# Substitutions in a nanobody against a PqqD family protein

## The starting design

The starting design was a 123-residue nanobody (VHH) directed at a PqqD family protein from Adlercreutzia.

Target sequence: MKTRSLAPGAYLARSGQGVSLYDADGKCFAMNKMGGSILALALTGLSAEGIADALRHYFNGTPTQSRDEVAAWLDEMEASGFLNS

Starting nanobody: EVQLVESGGGLVQPGGSLRLSCAASGFTFSSYSMSWVRQAPGKGLEWIGVIYARGKAFYNPSLKSLVTISRDNSKNTLYLQMNSLRAEDTATYYCAREQPLNVFGDLSALDIWGQGTTVTVSS

Residues are numbered sequentially along each chain, not by an antibody scheme. All structures and binding effects were predicted, not measured, and could be mistaken.

The nanobody sat against a largely helical surface. From its CDR2, Tyr52, Arg54 and Phe58 lay along the target helix carrying Asp68, Glu69, Ala72, Trp73, Glu76 and Ala79. Its CDR3, from Pro100 to Phe104, reached a nonpolar patch formed by target Leu21, Phe29, Met31 and Phe82, and the region around target Asn32, Met34 and Trp73.

## Round 1: L101K

L101K put lysine in place of binder Leu101, which rested against target Leu21, Phe29, Met31 and Phe82. With this substitution applied, predicted binding fell sharply, and leucine was kept. The variant could not be placed reliably on the target. Burying a charge among nonpolar side chains was probably too costly.

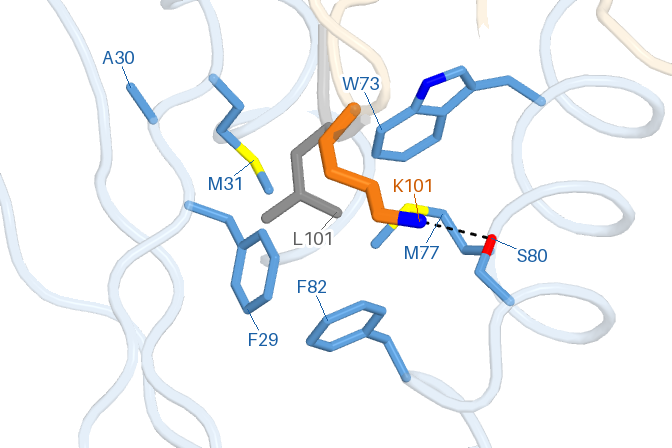
L101K is shown near target Phe29, Met31 and Phe82, with the old side chain gray, the new one orange and target residues blue. Throughout, dashed lines are the polar contacts of just the one model drawn; the description keeps to bonds found in a majority of the models.

## Round 2: A53I and D106I

Isoleucine replaced both binder Ala53, which grazed target Glu76, and binder Asp106, which grazed target Asn32. Swapping in the pair left a much weaker predicted binder, and neither was retained. No dependable structure emerged, so contacts could not explain the loss or assign it to either substitution.

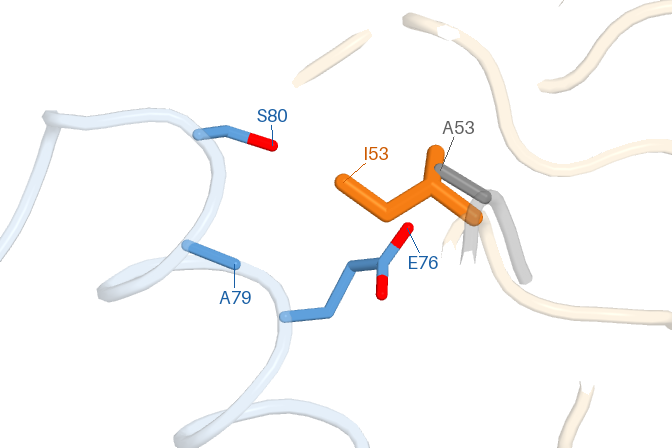
A53I is shown with target Glu76, Ala79 and Ser80.

## Round 3: F58M

F58M changed the CDR2 ring that lay over target Asp68, Glu69 and Ala72. The variant was expected to bind more weakly than the starting design and was set aside. Its position on the target was uncertain, but flexible methionine may have covered the helix less well than a flat, rigid ring.

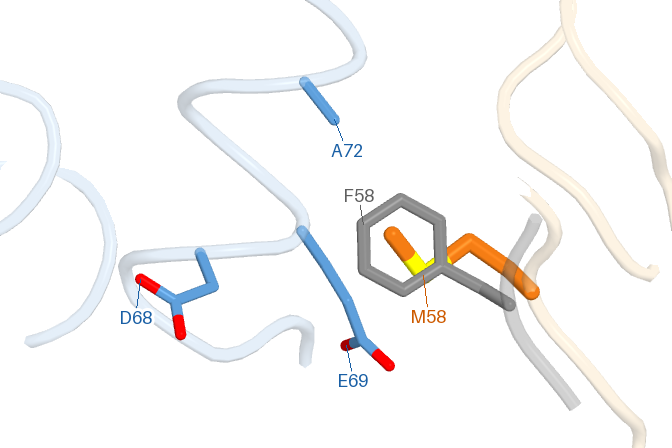
F58M is shown with target Asp68, Glu69 and Ala72.

## Round 4: N102Y

N102Y replaced CDR3 Asn102, which touched target Asn32, hydrogen-bonded to that residue's backbone, and used its own backbone to bond with target Trp73. The substitution made the nanobody a stronger predicted binder and was carried forward.

Tyr102 gave up the bond to Asn32 but kept the one to Trp73, and it spread across target Ala30, Met31 and Asn32. Broader coverage of this loop apparently outweighed the lost hydrogen bond.

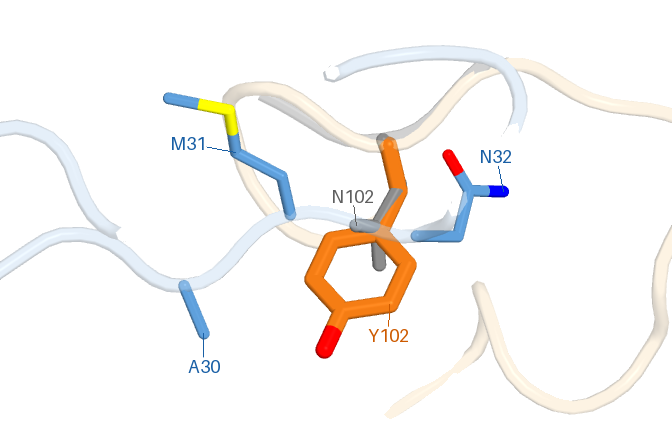
N102Y is shown with target Ala30, Met31 and Asn32.

## Round 5: A53T

A53T altered CDR2 Ala53, whose backbone now hydrogen-bonded to target Glu76. The modelled complex was tighter than that of the best design so far, so A53T joined N102Y.

Thr53 preserved the backbone bond, and its side chain both touched Glu76 and hydrogen-bonded to it. Binder Arg54 lost its salt bridge to Glu76 and its close contact with that residue and target Ala79. A short hydroxyl-bearing side chain may have served the carboxylate better than a long, mobile arginine.

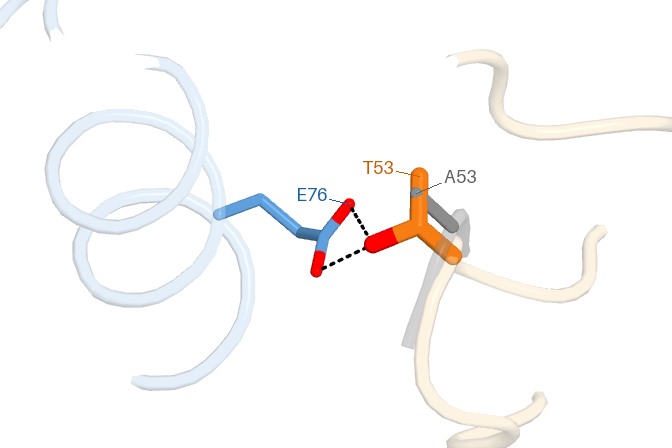
A53T is shown with target Glu76.

## Round 6: Y52F and Y102D

Y52F removed the hydroxyl from binder Tyr52, which met target Ala72, Trp73 and Glu76, while Y102D replaced the ring covering target Ala30 to Asn32. When both were applied, predicted binding dropped steeply, and the pair was discarded.

Phe52 kept the same partners. Asp102 bonded to the backbone of target Asn32 but lost Ala30, Met31 and the bond to Trp73. This suggested position 102 as the cause, although neither substitution was tested alone.

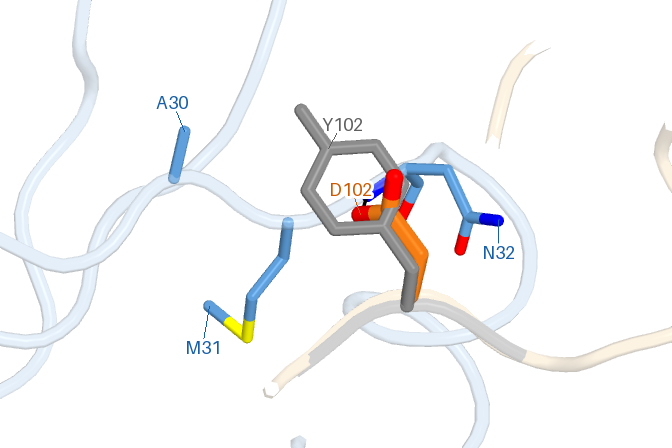
Y102D is shown with target Ala30, Met31 and Asn32.

## Round 7: Y52V

Y52V exchanged the binder ring lying against target Ala72, Trp73 and Glu76 for a small branched side chain. Swapping in valine weakened predicted binding, so tyrosine stayed. Val52 reached only Glu76. It was probably too short to span the helix face, and a new contact between binder Phe104 and target Trp73 did not compensate.

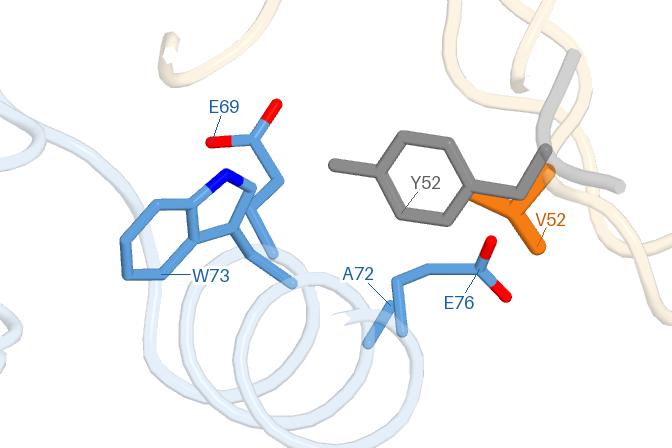
Y52V is shown with target Glu69, Ala72, Trp73 and Glu76.

## Round 8: L101Y

L101Y placed tyrosine where binder Leu101 met target Leu21, Phe29, Met31 and Phe82. The variant was expected to bind far more weakly than the best design so far and was dropped. Tyr101 held on to Met31 alone, suggesting that the large, polar-tipped ring fitted the patch poorly.

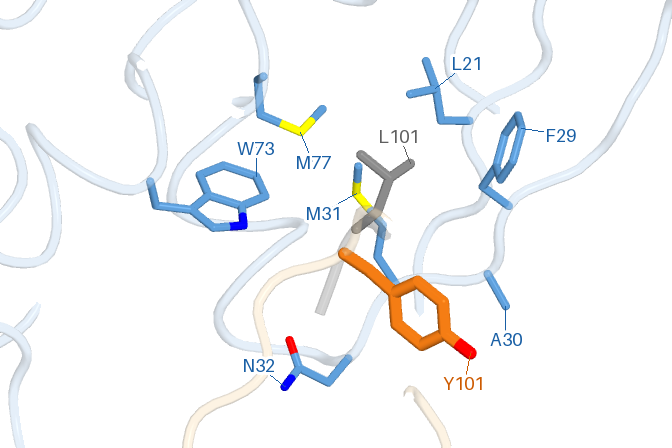
L101Y is shown with target Leu21, Phe29 and Met31.

## Round 9: R54K and L101Y

R54K changed binder Arg54, by then only skimming target Asp75, Glu76 and Ala79, and L101Y again replaced the leucine in the nonpolar patch. Together they left a far weaker predicted binder and were not kept.

Lys54 brushed Glu76. Tyr101 met target Phe29, Met77, Ser80 and Phe82 but missed Leu21 and Met31, while binder Pro100 lost Phe82. Tyrosine alone had already produced a large loss, so the effect of R54K remained unclear.

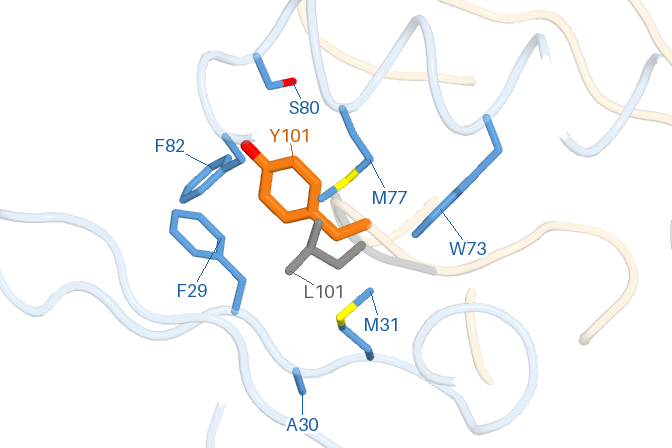
L101Y is shown with target Phe29, Met77, Ser80 and Phe82.

## Round 10: V103F and F104P

V103F and F104P changed adjacent CDR3 residues. Val103 touched target Met34, Gly35, Gln65 and Trp73 and bonded through its backbone to target Asn32; Phe104 leaned on target Gln65 and Glu69. The new complex was predicted to be tighter, and it became the best design so far.

Phe103 kept the backbone bond and settled among target Met34, Ile38, Glu69 and Trp73, while Pro104 only grazed Trp73. Binder Ser33, in CDR1, gained a hydrogen bond to target Glu76. The ring may have filled the space between helices while proline stiffened the loop, but their contributions were not separated.

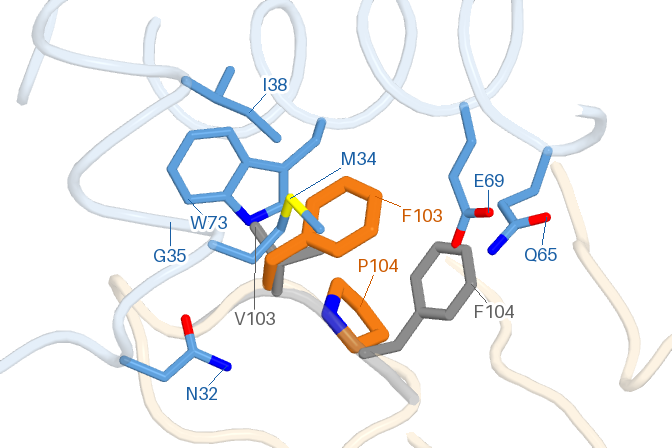
V103F and F104P are shown with target Met34, Ile38, Glu69 and Trp73.

## Round 11: L101F

L101F offered target Leu21, Phe29, Met31 and Phe82 a nonpolar ring in place of the binder's leucine. With it applied, computed binding went down, and leucine remained.

Phe101 kept those partners and added target Met77, but binder Pro100 lost target Phe82 and binder Ser33 lost its bond to target Glu76. The extra bulk probably shifted the surrounding interface.

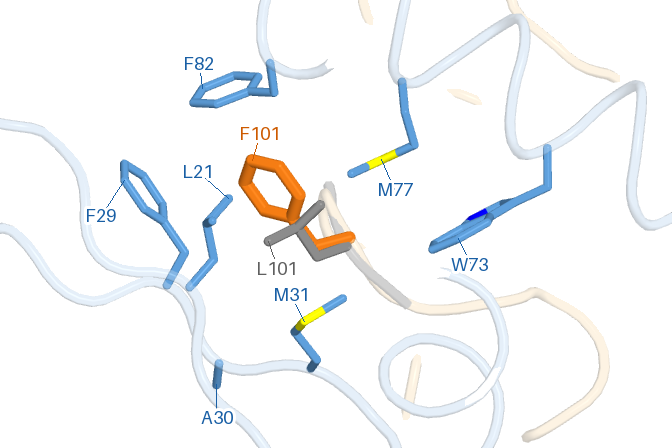
L101F is shown with target Leu21, Phe29, Met31, Met77 and Phe82.

## Round 12: D106Y

D106Y replaced CDR3 Asp106, which made only glancing contact with target Asn32. Swapping in tyrosine left predicted binding about the same, and it was not adopted. Tyr106 reached target Met34, but this contact was perhaps too peripheral to matter.

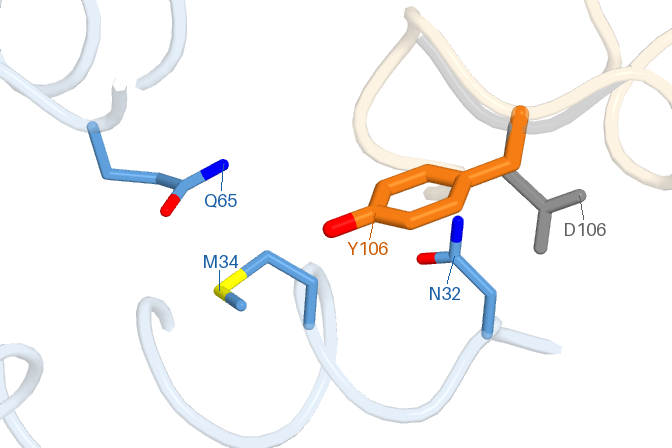
D106Y is shown with target Asn32, Met34 and Gln65.

## Round 13: Y102G

Y102G removed the binder side chain covering target Ala30, Met31 and Asn32. The variant was expected to bind more weakly than the best design so far, so tyrosine was retained.

Gly102 kept only the backbone bond to target Trp73, and the bond from binder Ser33 to target Glu76 disappeared. Lost coverage of the target loop was the likely cause, possibly compounded by glycine's flexibility.

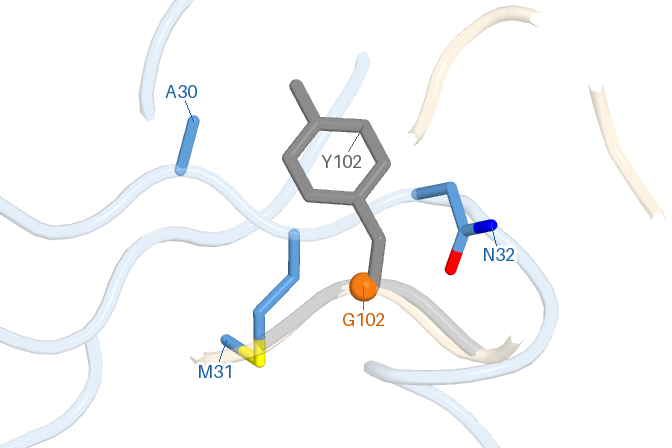
Y102G is shown with target Ala30, Met31 and Asn32.

## Round 14: F103Y

F103Y added a hydroxyl to the binder ring lodged among target Met34, Ile38, Glu69 and Trp73. It left an about equally good predicted binder, and phenylalanine stayed. Tyr103 traded Glu69 for target Gln65 and kept the other contacts, including the backbone bond to target Asn32. The site apparently had room for the hydroxyl but gained little from it.

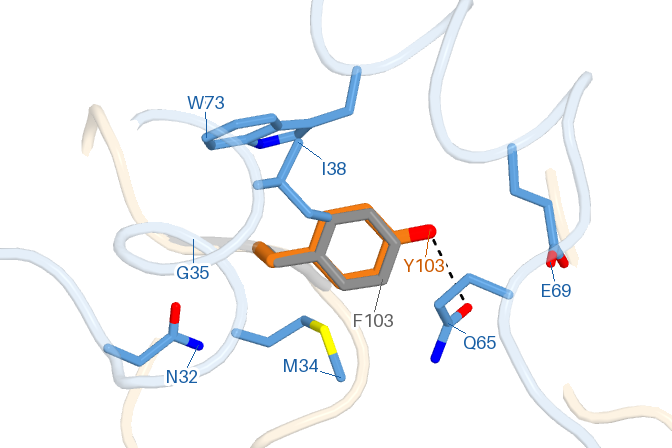
F103Y is shown with target Met34, Ile38, Gln65, Glu69 and Trp73.

## Round 15: K56R

K56R conserved the charge of CDR2 Lys56, which lightly touched target Ala72. The modelled complex was about as tight as that of the best design so far, which was retained. Arg56 merely brushed target Asp68 and Ala72, and it probably sat too near the rim to contribute.

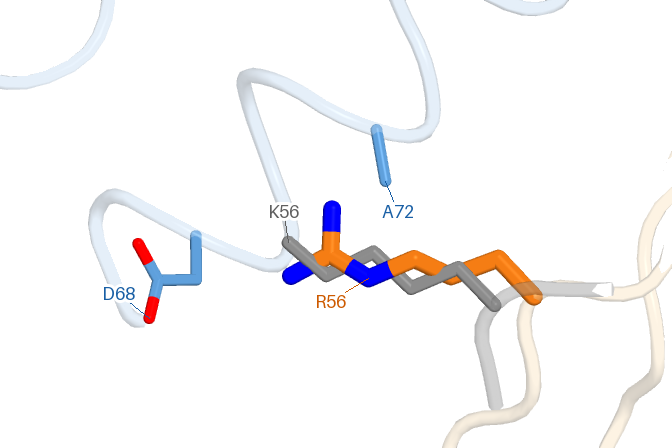
K56R is shown with target Asp68 and Ala72.

## Round 16: D106N

D106N neutralized binder Asp106, at the fringe of target Asn32. With this substitution applied, predicted binding stayed roughly flat, and aspartate was kept. Asn106 had no persistent target contact, and the charge here seemed to matter little.

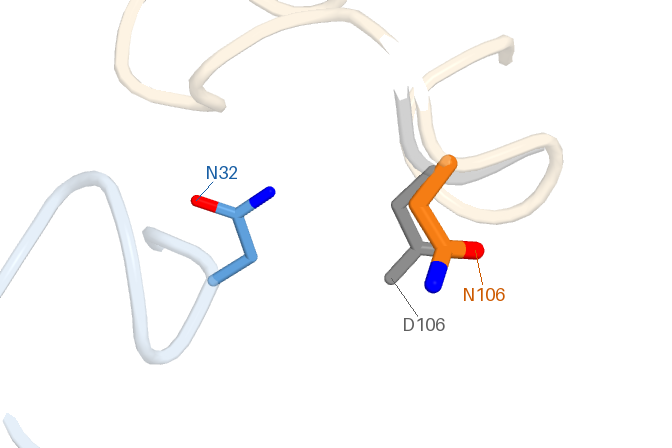
D106N is shown with target Asn32.

## Round 17: K56V and F103N

K56V replaced the binder lysine grazing target Ala72, and F103N replaced the ring among target Met34, Ile38, Glu69 and Trp73. Swapping in both gave a much weaker predicted binder, and neither was kept.

No reliable arrangement of the complex was obtained. A small polar amide in a largely nonpolar site was the more plausible cause, although an effect of K56V could not be excluded.

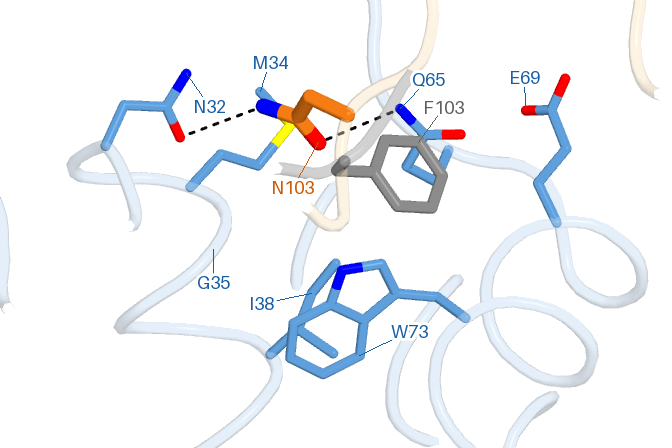
F103N is shown with target Met34, Ile38, Glu69 and Trp73.

## The design with A53T, N102Y, V103F and F104P

The best design overall came from round 10 and carried these four substitutions. It was predicted to bind far better than the start, with a confidently modelled interface.

Final nanobody: EVQLVESGGGLVQPGGSLRLSCAASGFTFSSYSMSWVRQAPGKGLEWIGVIYTRGKAFYNPSLKSLVTISRDNSKNTLYLQMNSLRAEDTATYYCAREQPLYFPGDLSALDIWGQGTTVTVSS

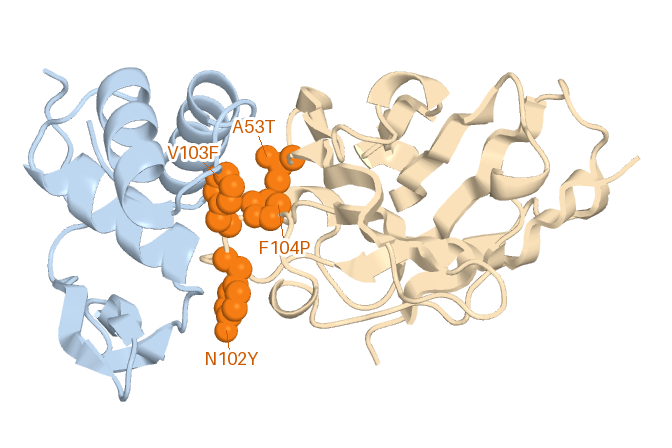
The whole final complex is shown with the target pale blue, the binder pale orange and side chains that differ from the start as orange spheres.

## What the target favored

The predictions favored a closely fitted, largely nonpolar CDR3. At binder position 101, leucine suited target Leu21, Phe29, Met31 and Phe82 better than any replacement tried. Position 102 did best with tyrosine across the target's Ala30 to Asn32 loop. Position 103 accepted phenylalanine or tyrosine against target Met34, Ile38 and Trp73, both tested only beside binder Pro104. The backbone at positions 102 and 103 supplied hydrogen bonds to target Trp73 and Asn32.

Along the target helix, the predictions favored aromatic rings at binder positions 52 and 58 and threonine at 53, which shared target Glu76 with binder Ser33. Single substitutions at binder positions 56 and 106 changed little.

The predictions argued against charge or aromatic bulk at binder position 101 and against giving up the rings at 52, 58 or 102. On the less direct evidence of paired substitutions, they also disfavored aspartate at 102, asparagine at 103, and isoleucines at 53 and 106 together.